# Nanobody variants against an S4 domain protein

The target is an RNA-binding S4 domain-containing protein from Actinomycetes.

Target sequence: MFSVSRRAAIWVKREDRGMSDIHDAVPIRDESIRLGQFLKLANLIESGAEAKEVIADGLVSVNGEVEVRRGRQLRDGDVVEIGGMTARVSSQS

Starting nanobody, numbered sequentially along the chain: DVQLVESGGGLVQPGGSLRLSCAASGFNFSSVVGGWFRQAPGKEREFIGSIIFELGITFYAVSEKGRFTISRDNSKNTLYLQMNSLRPEDTAVYYCAAIMGGWKPTFSYWGQGTLVTVSS

All structures and effects on binding come from computation, not from experiment.

Trial 1. Val33Ser/Ser50Thr edits the starting nanobody, our initial working design. Val33 in CDR1 rests against target Gly83, and Ser50 in CDR2 hydrogen-bonds to that glycine's backbone. When the pair is introduced, predicted binding declines sharply, and the edits are dropped. No reliable binding position emerges. The fit around this target loop may be sensitive to polarity or branching, but either edit could be responsible.

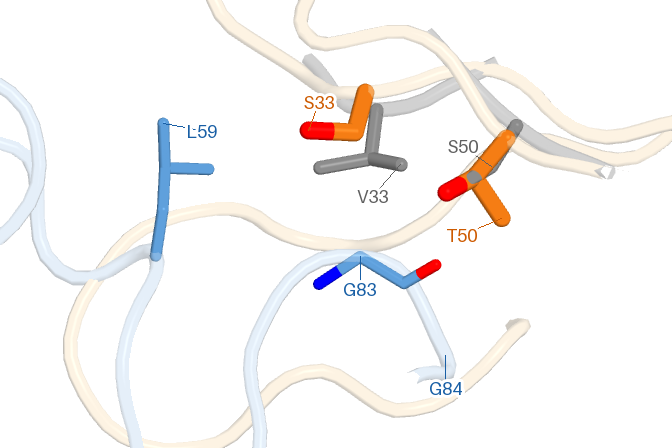
Val33Ser/Ser50Thr overlaid near target Leu59, Gly83 and Gly84, with old side chains gray, new ones orange and target residues blue. Only one of the repeated predictions is pictured each time, with dashes for its possible hydrogen bonds; some don't hold up in repeat predictions, and the text doesn't count them.

Trial 2. Pro105Glu replaces a CDR3 proline lying against Ser61 on a target strand. With it in place, predicted binding falls steeply, so proline stays. The binder cannot be placed with confidence. Proline restricts the backbone, and a flexible, charged substitute may let the loop lose its shape.

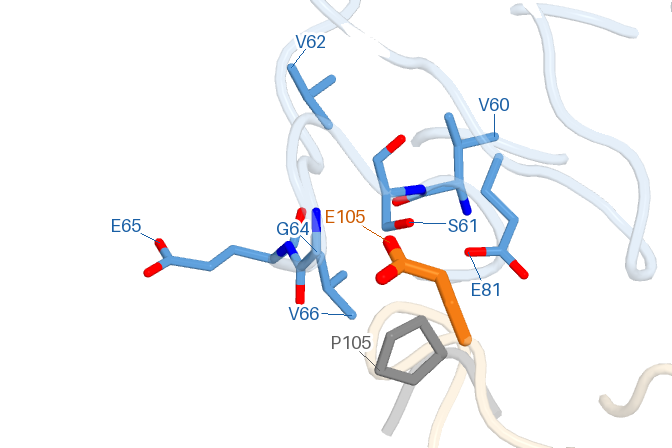
Pro105Glu overlaid near target Ser61, Glu65 and Glu81.

Trial 3. Phe59Leu/Phe107Ile removes two aromatic rings. Phe59 in CDR2 contacts target Leu44, Ile82, Gly83 and Met85, while Phe107 in CDR3 grazes target Gly84. The predicted effect is severe impairment, and neither edit is kept. The modelled complex is too uncertain to read, though smaller side chains plausibly cover this largely hydrophobic patch less well.

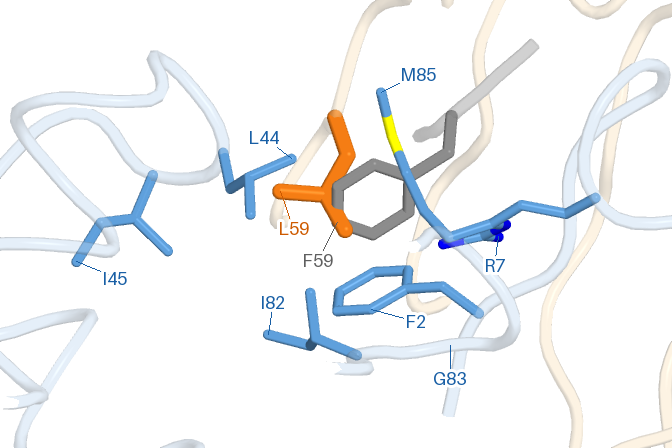
Phe59Leu with target residues including Leu44, Ile82, Gly83 and Met85.

Trial 4. The binder is changed by Gly102Leu/Pro105Gly in CDR3, where Gly102 shares a backbone hydrogen bond with target Gly58 and Pro105 meets target Ser61. What follows is a large loss of predicted binding, and the pair is discarded. No dependable complex is modelled. Shifting glycine's flexibility along the loop could reshape it, but the two effects cannot be separated.

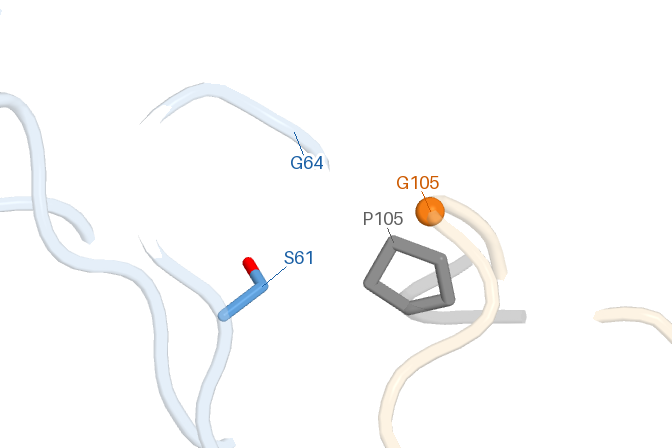
Pro105Gly overlaid near target Ser61 and Gly64.

Trial 5. Glu54Asn/Phe59Val alters CDR2. Glu54 sits near the like charges of target Glu53 and Asp57, and Phe59 covers the hydrophobic patch. Compared with the working design, the pair is predicted to reduce affinity greatly and is set aside. The binder's placement is unresolved. Removing a repulsive charge would ordinarily help, so the lost ring is the likelier cause, although it is not tested alone here.

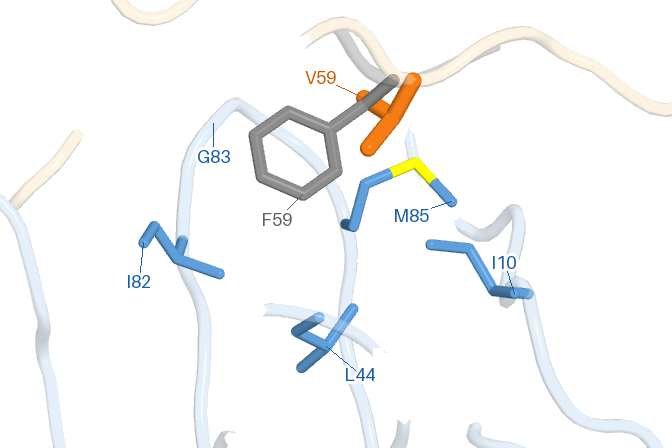
Phe59Val overlaid near target Leu44, Ile82 and Met85.

Trial 6. Trp103Arg replaces a CDR3 tryptophan that only brushes target Val66. For this variant, the predicted strength of binding grows, and it becomes the working design. Arginine makes the same faint contact, but the binder shifts and its Val33 now meets target Leu59. Local contacts do not explain the gain, which may come from this repositioning.

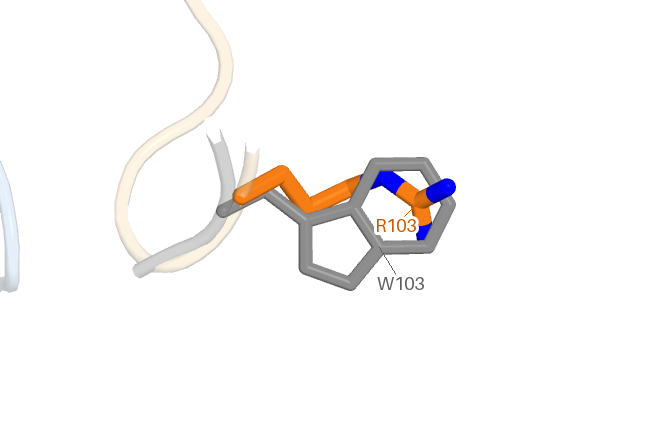
Trp103Arg in overlay, with no target residue near enough to draw.

Trial 7. Pro105Trp puts a bulky aromatic group where proline now touches target Ser61 and Val66. When it enters the working design, predicted binding declines heavily, and proline is retained. No trustworthy arrangement is found. Glutamate and tryptophan differ greatly yet fare alike, suggesting that the loss of proline itself matters.

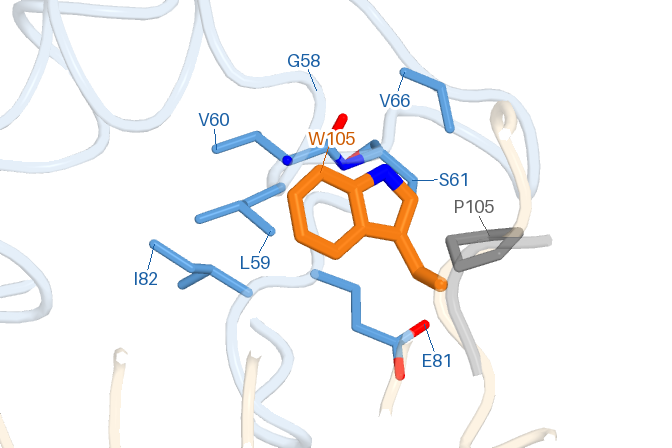
Pro105Trp overlaid near target Ser61, Val66 and Glu81.

Trial 8. Leu55Asp/Gly101Pro changes Leu55 in CDR2, which leans on Glu50 and Glu53 of the target helix, and Gly101 in CDR3, which skims target Asp57, Gly58 and Leu59. With both in place, predicted binding falls sharply, and neither is kept. The new contacts are uncertain. Aspartate may be repelled by the acidic helix, proline may distort CDR3, or both.

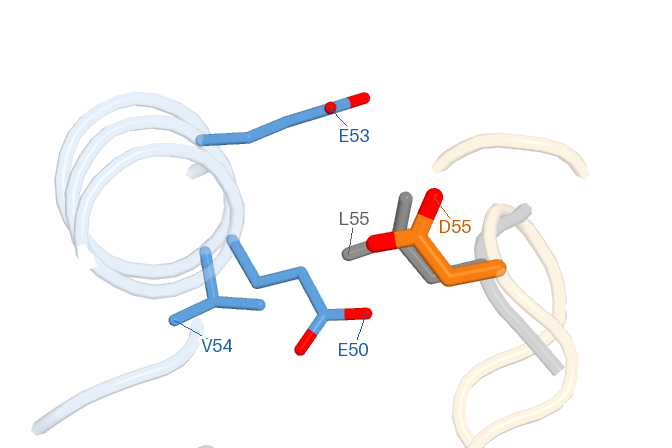
Leu55Asp overlaid near target Glu50, Glu53 and Val54.

Trial 9. Ser31Ile enlarges a CDR1 residue in light contact with target Asp57 and Leu59. The computed verdict is major impairment, so serine stays. The binder has no convincing position on the target. A larger nonpolar side chain may be poorly suited to a place beside the target's aspartate.

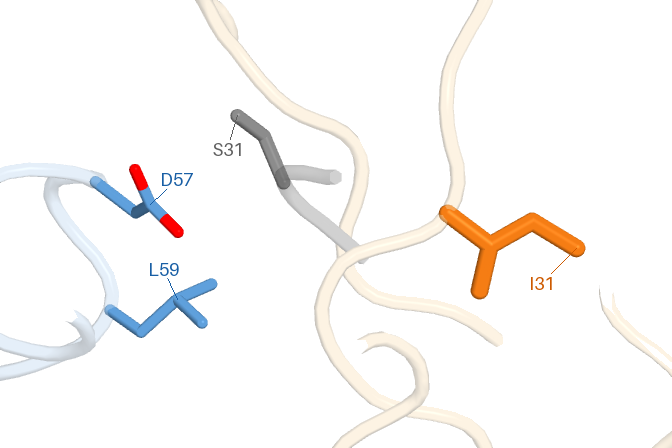
Ser31Ile overlaid near target Asp57 and Leu59.

Trial 10. The binder is changed by Phe59Leu alone, replacing the ring against target Leu44, Ile82, Gly83 and Met85. What follows is weaker predicted binding, and phenylalanine remains. Leucine loses target Gly83 but keeps the other partners, while the binder shifts and its framework Phe47 reaches target Met85. Hydrophobicity apparently does only part of the job done by the broad ring.

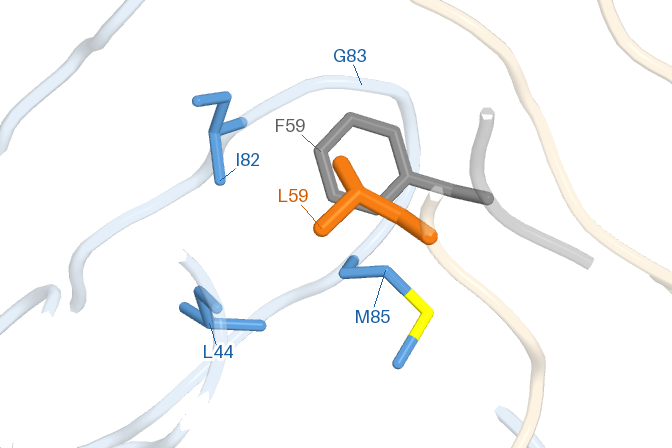
Phe59Leu with target Leu44, Ile82, Gly83 and Met85.

Trial 11. Phe59Ile puts leucine's isomer where the ring covers that same patch. Relative to the working design, it is predicted to reduce affinity severely and is dropped. No reliable interface is modelled. Isoleucine branches closer to the backbone than leucine, which may make it a poorer stand-in for phenylalanine.

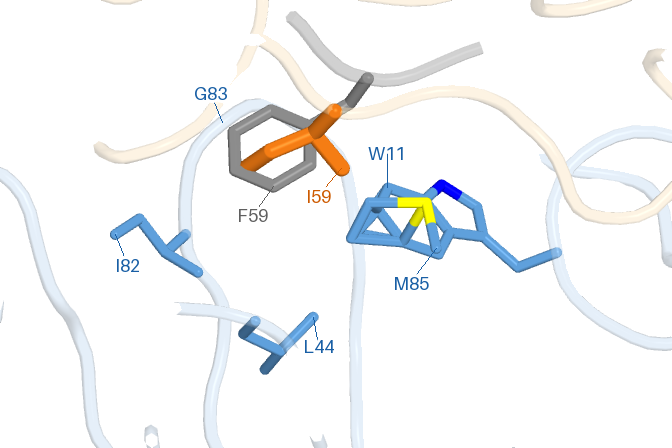
Phe59Ile with target residues including Leu44, Ile82 and Met85.

Trial 12. Lys104Gly removes a CDR3 side chain that has no consistent target contact. For this variant, modelled binding grows much stronger, and the edit joins Trp103Arg in the working design. Gly104 lightly touches target Ser61 and Val66, and neighboring Pro105 gains contact with target Glu81. Glycine's small size and backbone freedom probably let the loop settle against the target strands.

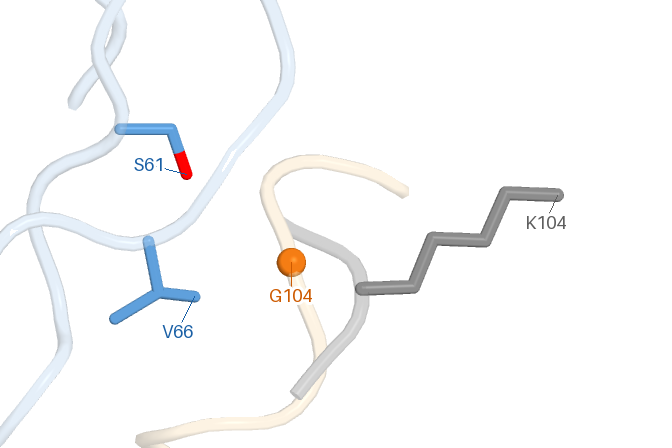
Lys104Gly with target Ser61 and Val66.

Trial 13. Ser31Met/Leu55Gly changes two residues facing the target helix, where Ser31 now rests on target Asp57 and Leu55 on target Glu53. When they are introduced, predicted binding declines greatly, and both are discarded. Neither new residue holds a target contact. The binder moves and picks up contacts elsewhere, but its Val33 leaves target Leu59 and Gly83, and its Gly102 loses the bond to target Gly58. Losing support along the helix seems to disturb the wider interface.

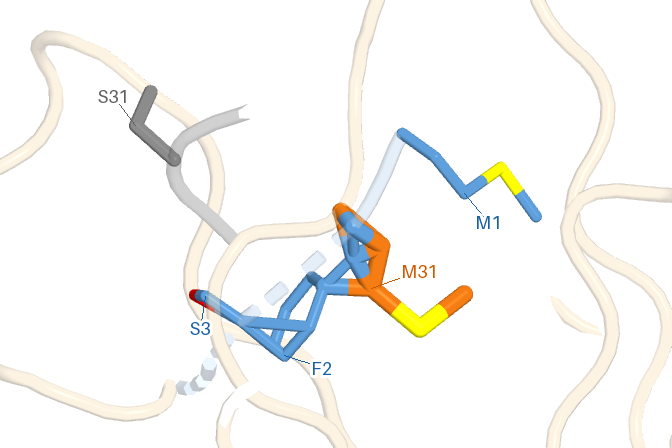
Ser31Met in overlay with target Met1, Phe2 and Ser3.

Trial 14. Pro105Gln replaces the proline now nestled against target Ser61, Gly64 and Glu81. With glutamine in place, predicted binding falls steeply, and the working design stands. Glutamine hydrogen-bonds to target Ser61 and the Leu59 backbone and still touches Glu81. However, the binder shifts: its Ile52 gains target Leu59, while its Val33 loses that residue and its Phe107 loses target Gly83. The new bonds apparently cannot repay the altered fit.

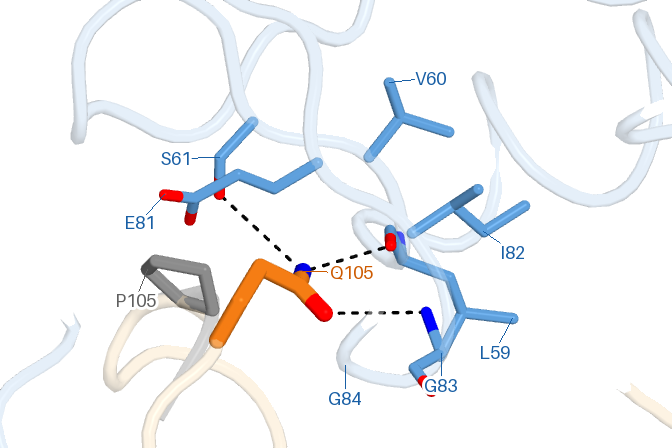
Pro105Gln with target residues including Leu59, Ser61 and Glu81.

Trial 15. Pro105Thr places a smaller polar residue where proline meets target Ser61, Gly64 and Glu81. The expected effect on binding is a large impairment, so it is not adopted. In a shifted complex, threonine touches target Val60, Ser61 and Glu81 and hydrogen-bonds to the latter two. These contacts do not explain the loss, which again points toward proline's backbone constraint.

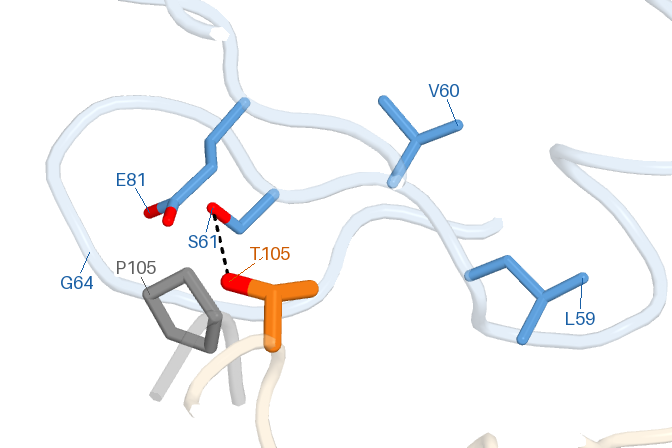
Pro105Thr with target residues including Val60, Ser61 and Glu81.

Trial 16. The binder is changed by Gly34Leu/Glu54Lys. Gly34 in CDR1 has no lasting target contact, and Glu54 lies near the acidic target residues Glu53 and Asp57. What follows is enhanced predicted binding, and both edits enter the working design. Lys54 lies against target Glu53 and forms salt bridges with it and Asp57, while Leu34 stays off the interface. Turning repulsion into attraction is the likely explanation, but a contribution from Leu34 cannot be excluded.

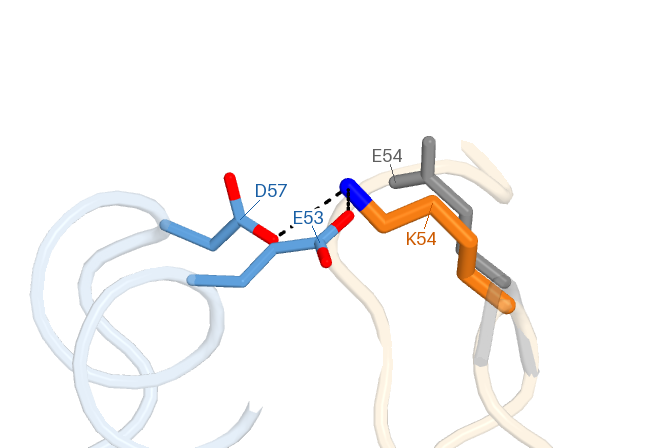
Glu54Lys with target Glu53 and Asp57.

Trial 17. Gly102Tyr/Arg103Glu alters CDR3, where Gly102 bonds to the backbone of target Gly58 and Arg103 grazes target Val66. Compared with the working design, the pair is predicted to roughly preserve affinity and is not carried forward. The binder shifts, and Tyr102 keeps the backbone bond, adds another to the backbone of target Ala56, and contacts target Asp57, Gly58 and Val68. Glu103 remains peripheral. The edits may offset each other, or neither may matter much.

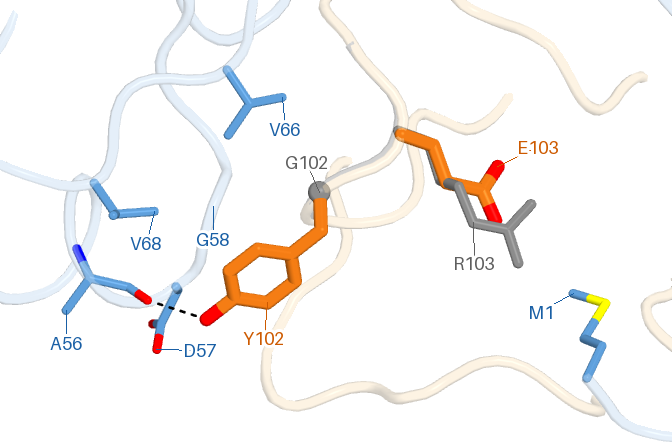
Gly102Tyr/Arg103Glu in overlay near target Ala56, Asp57, Gly58, Val66 and Val68.

Trial 18. Gly104Leu adds a side chain where glycine brushes target Ser61 and Val66. For this variant, the predicted strength of binding shrinks, so glycine stays. Leucine finds no stable partner, and binder Val33, Ile52 and Pro105 lose target Leu59, Val54 and Glu81, respectively. Both lysine and leucine trail glycine, suggesting that size or backbone freedom matters more here than charge.

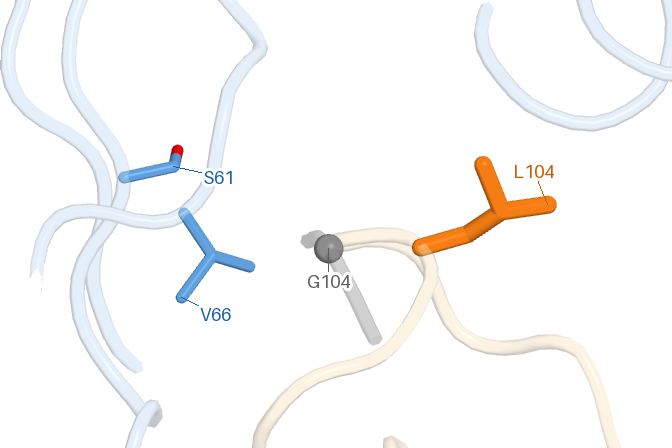
Gly104Leu with target Ser61 and Val66.

The best design overall carries Gly34Leu/Glu54Lys/Trp103Arg/Lys104Gly. It is predicted to bind far better than the start, with a confidently modelled interface.

Final sequence: DVQLVESGGGLVQPGGSLRLSCAASGFNFSSVVLGWFRQAPGKEREFIGSIIFKLGITFYAVSEKGRFTISRDNSKNTLYLQMNSLRPEDTAVYYCAAIMGGRGPTFSYWGQGTLVTVSS

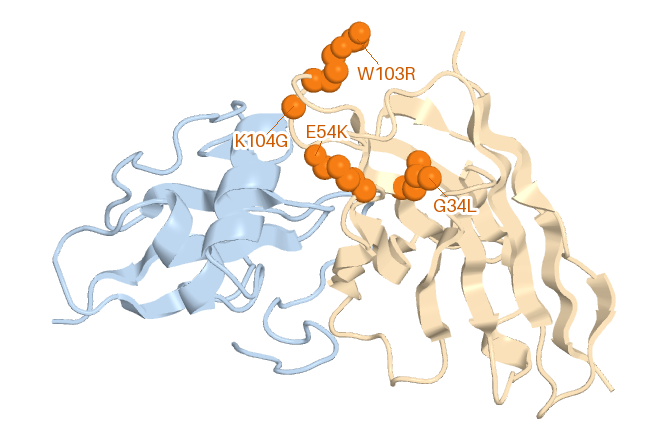
The final complex, with the target pale blue, the binder pale orange and side chains that differ from the start as orange spheres.

The predictions favor a binder that matches the target's hydrophobic patch and acidic helix. On the patch, binder position 59 does best with phenylalanine, while binder Val33, Ser50, Ile52 and Phe107 gather around target Ile82 and Gly83. Along the helix, the favored binder has a small polar Ser31, a leucine at 55 for packing and a positive Lys54, the last tested only alongside Leu34.

In CDR3, the predictions favor a backbone hydrogen bond from position 102 to target Gly58, arginine over tryptophan at 103, and a flexible Gly104 beside a rigid Pro105. They argue against aliphatic replacements at 59, bulk at 31 or 104, and probably negative charge facing the helix. Every replacement tried for Pro105 is disfavored, even those that add hydrogen bonds.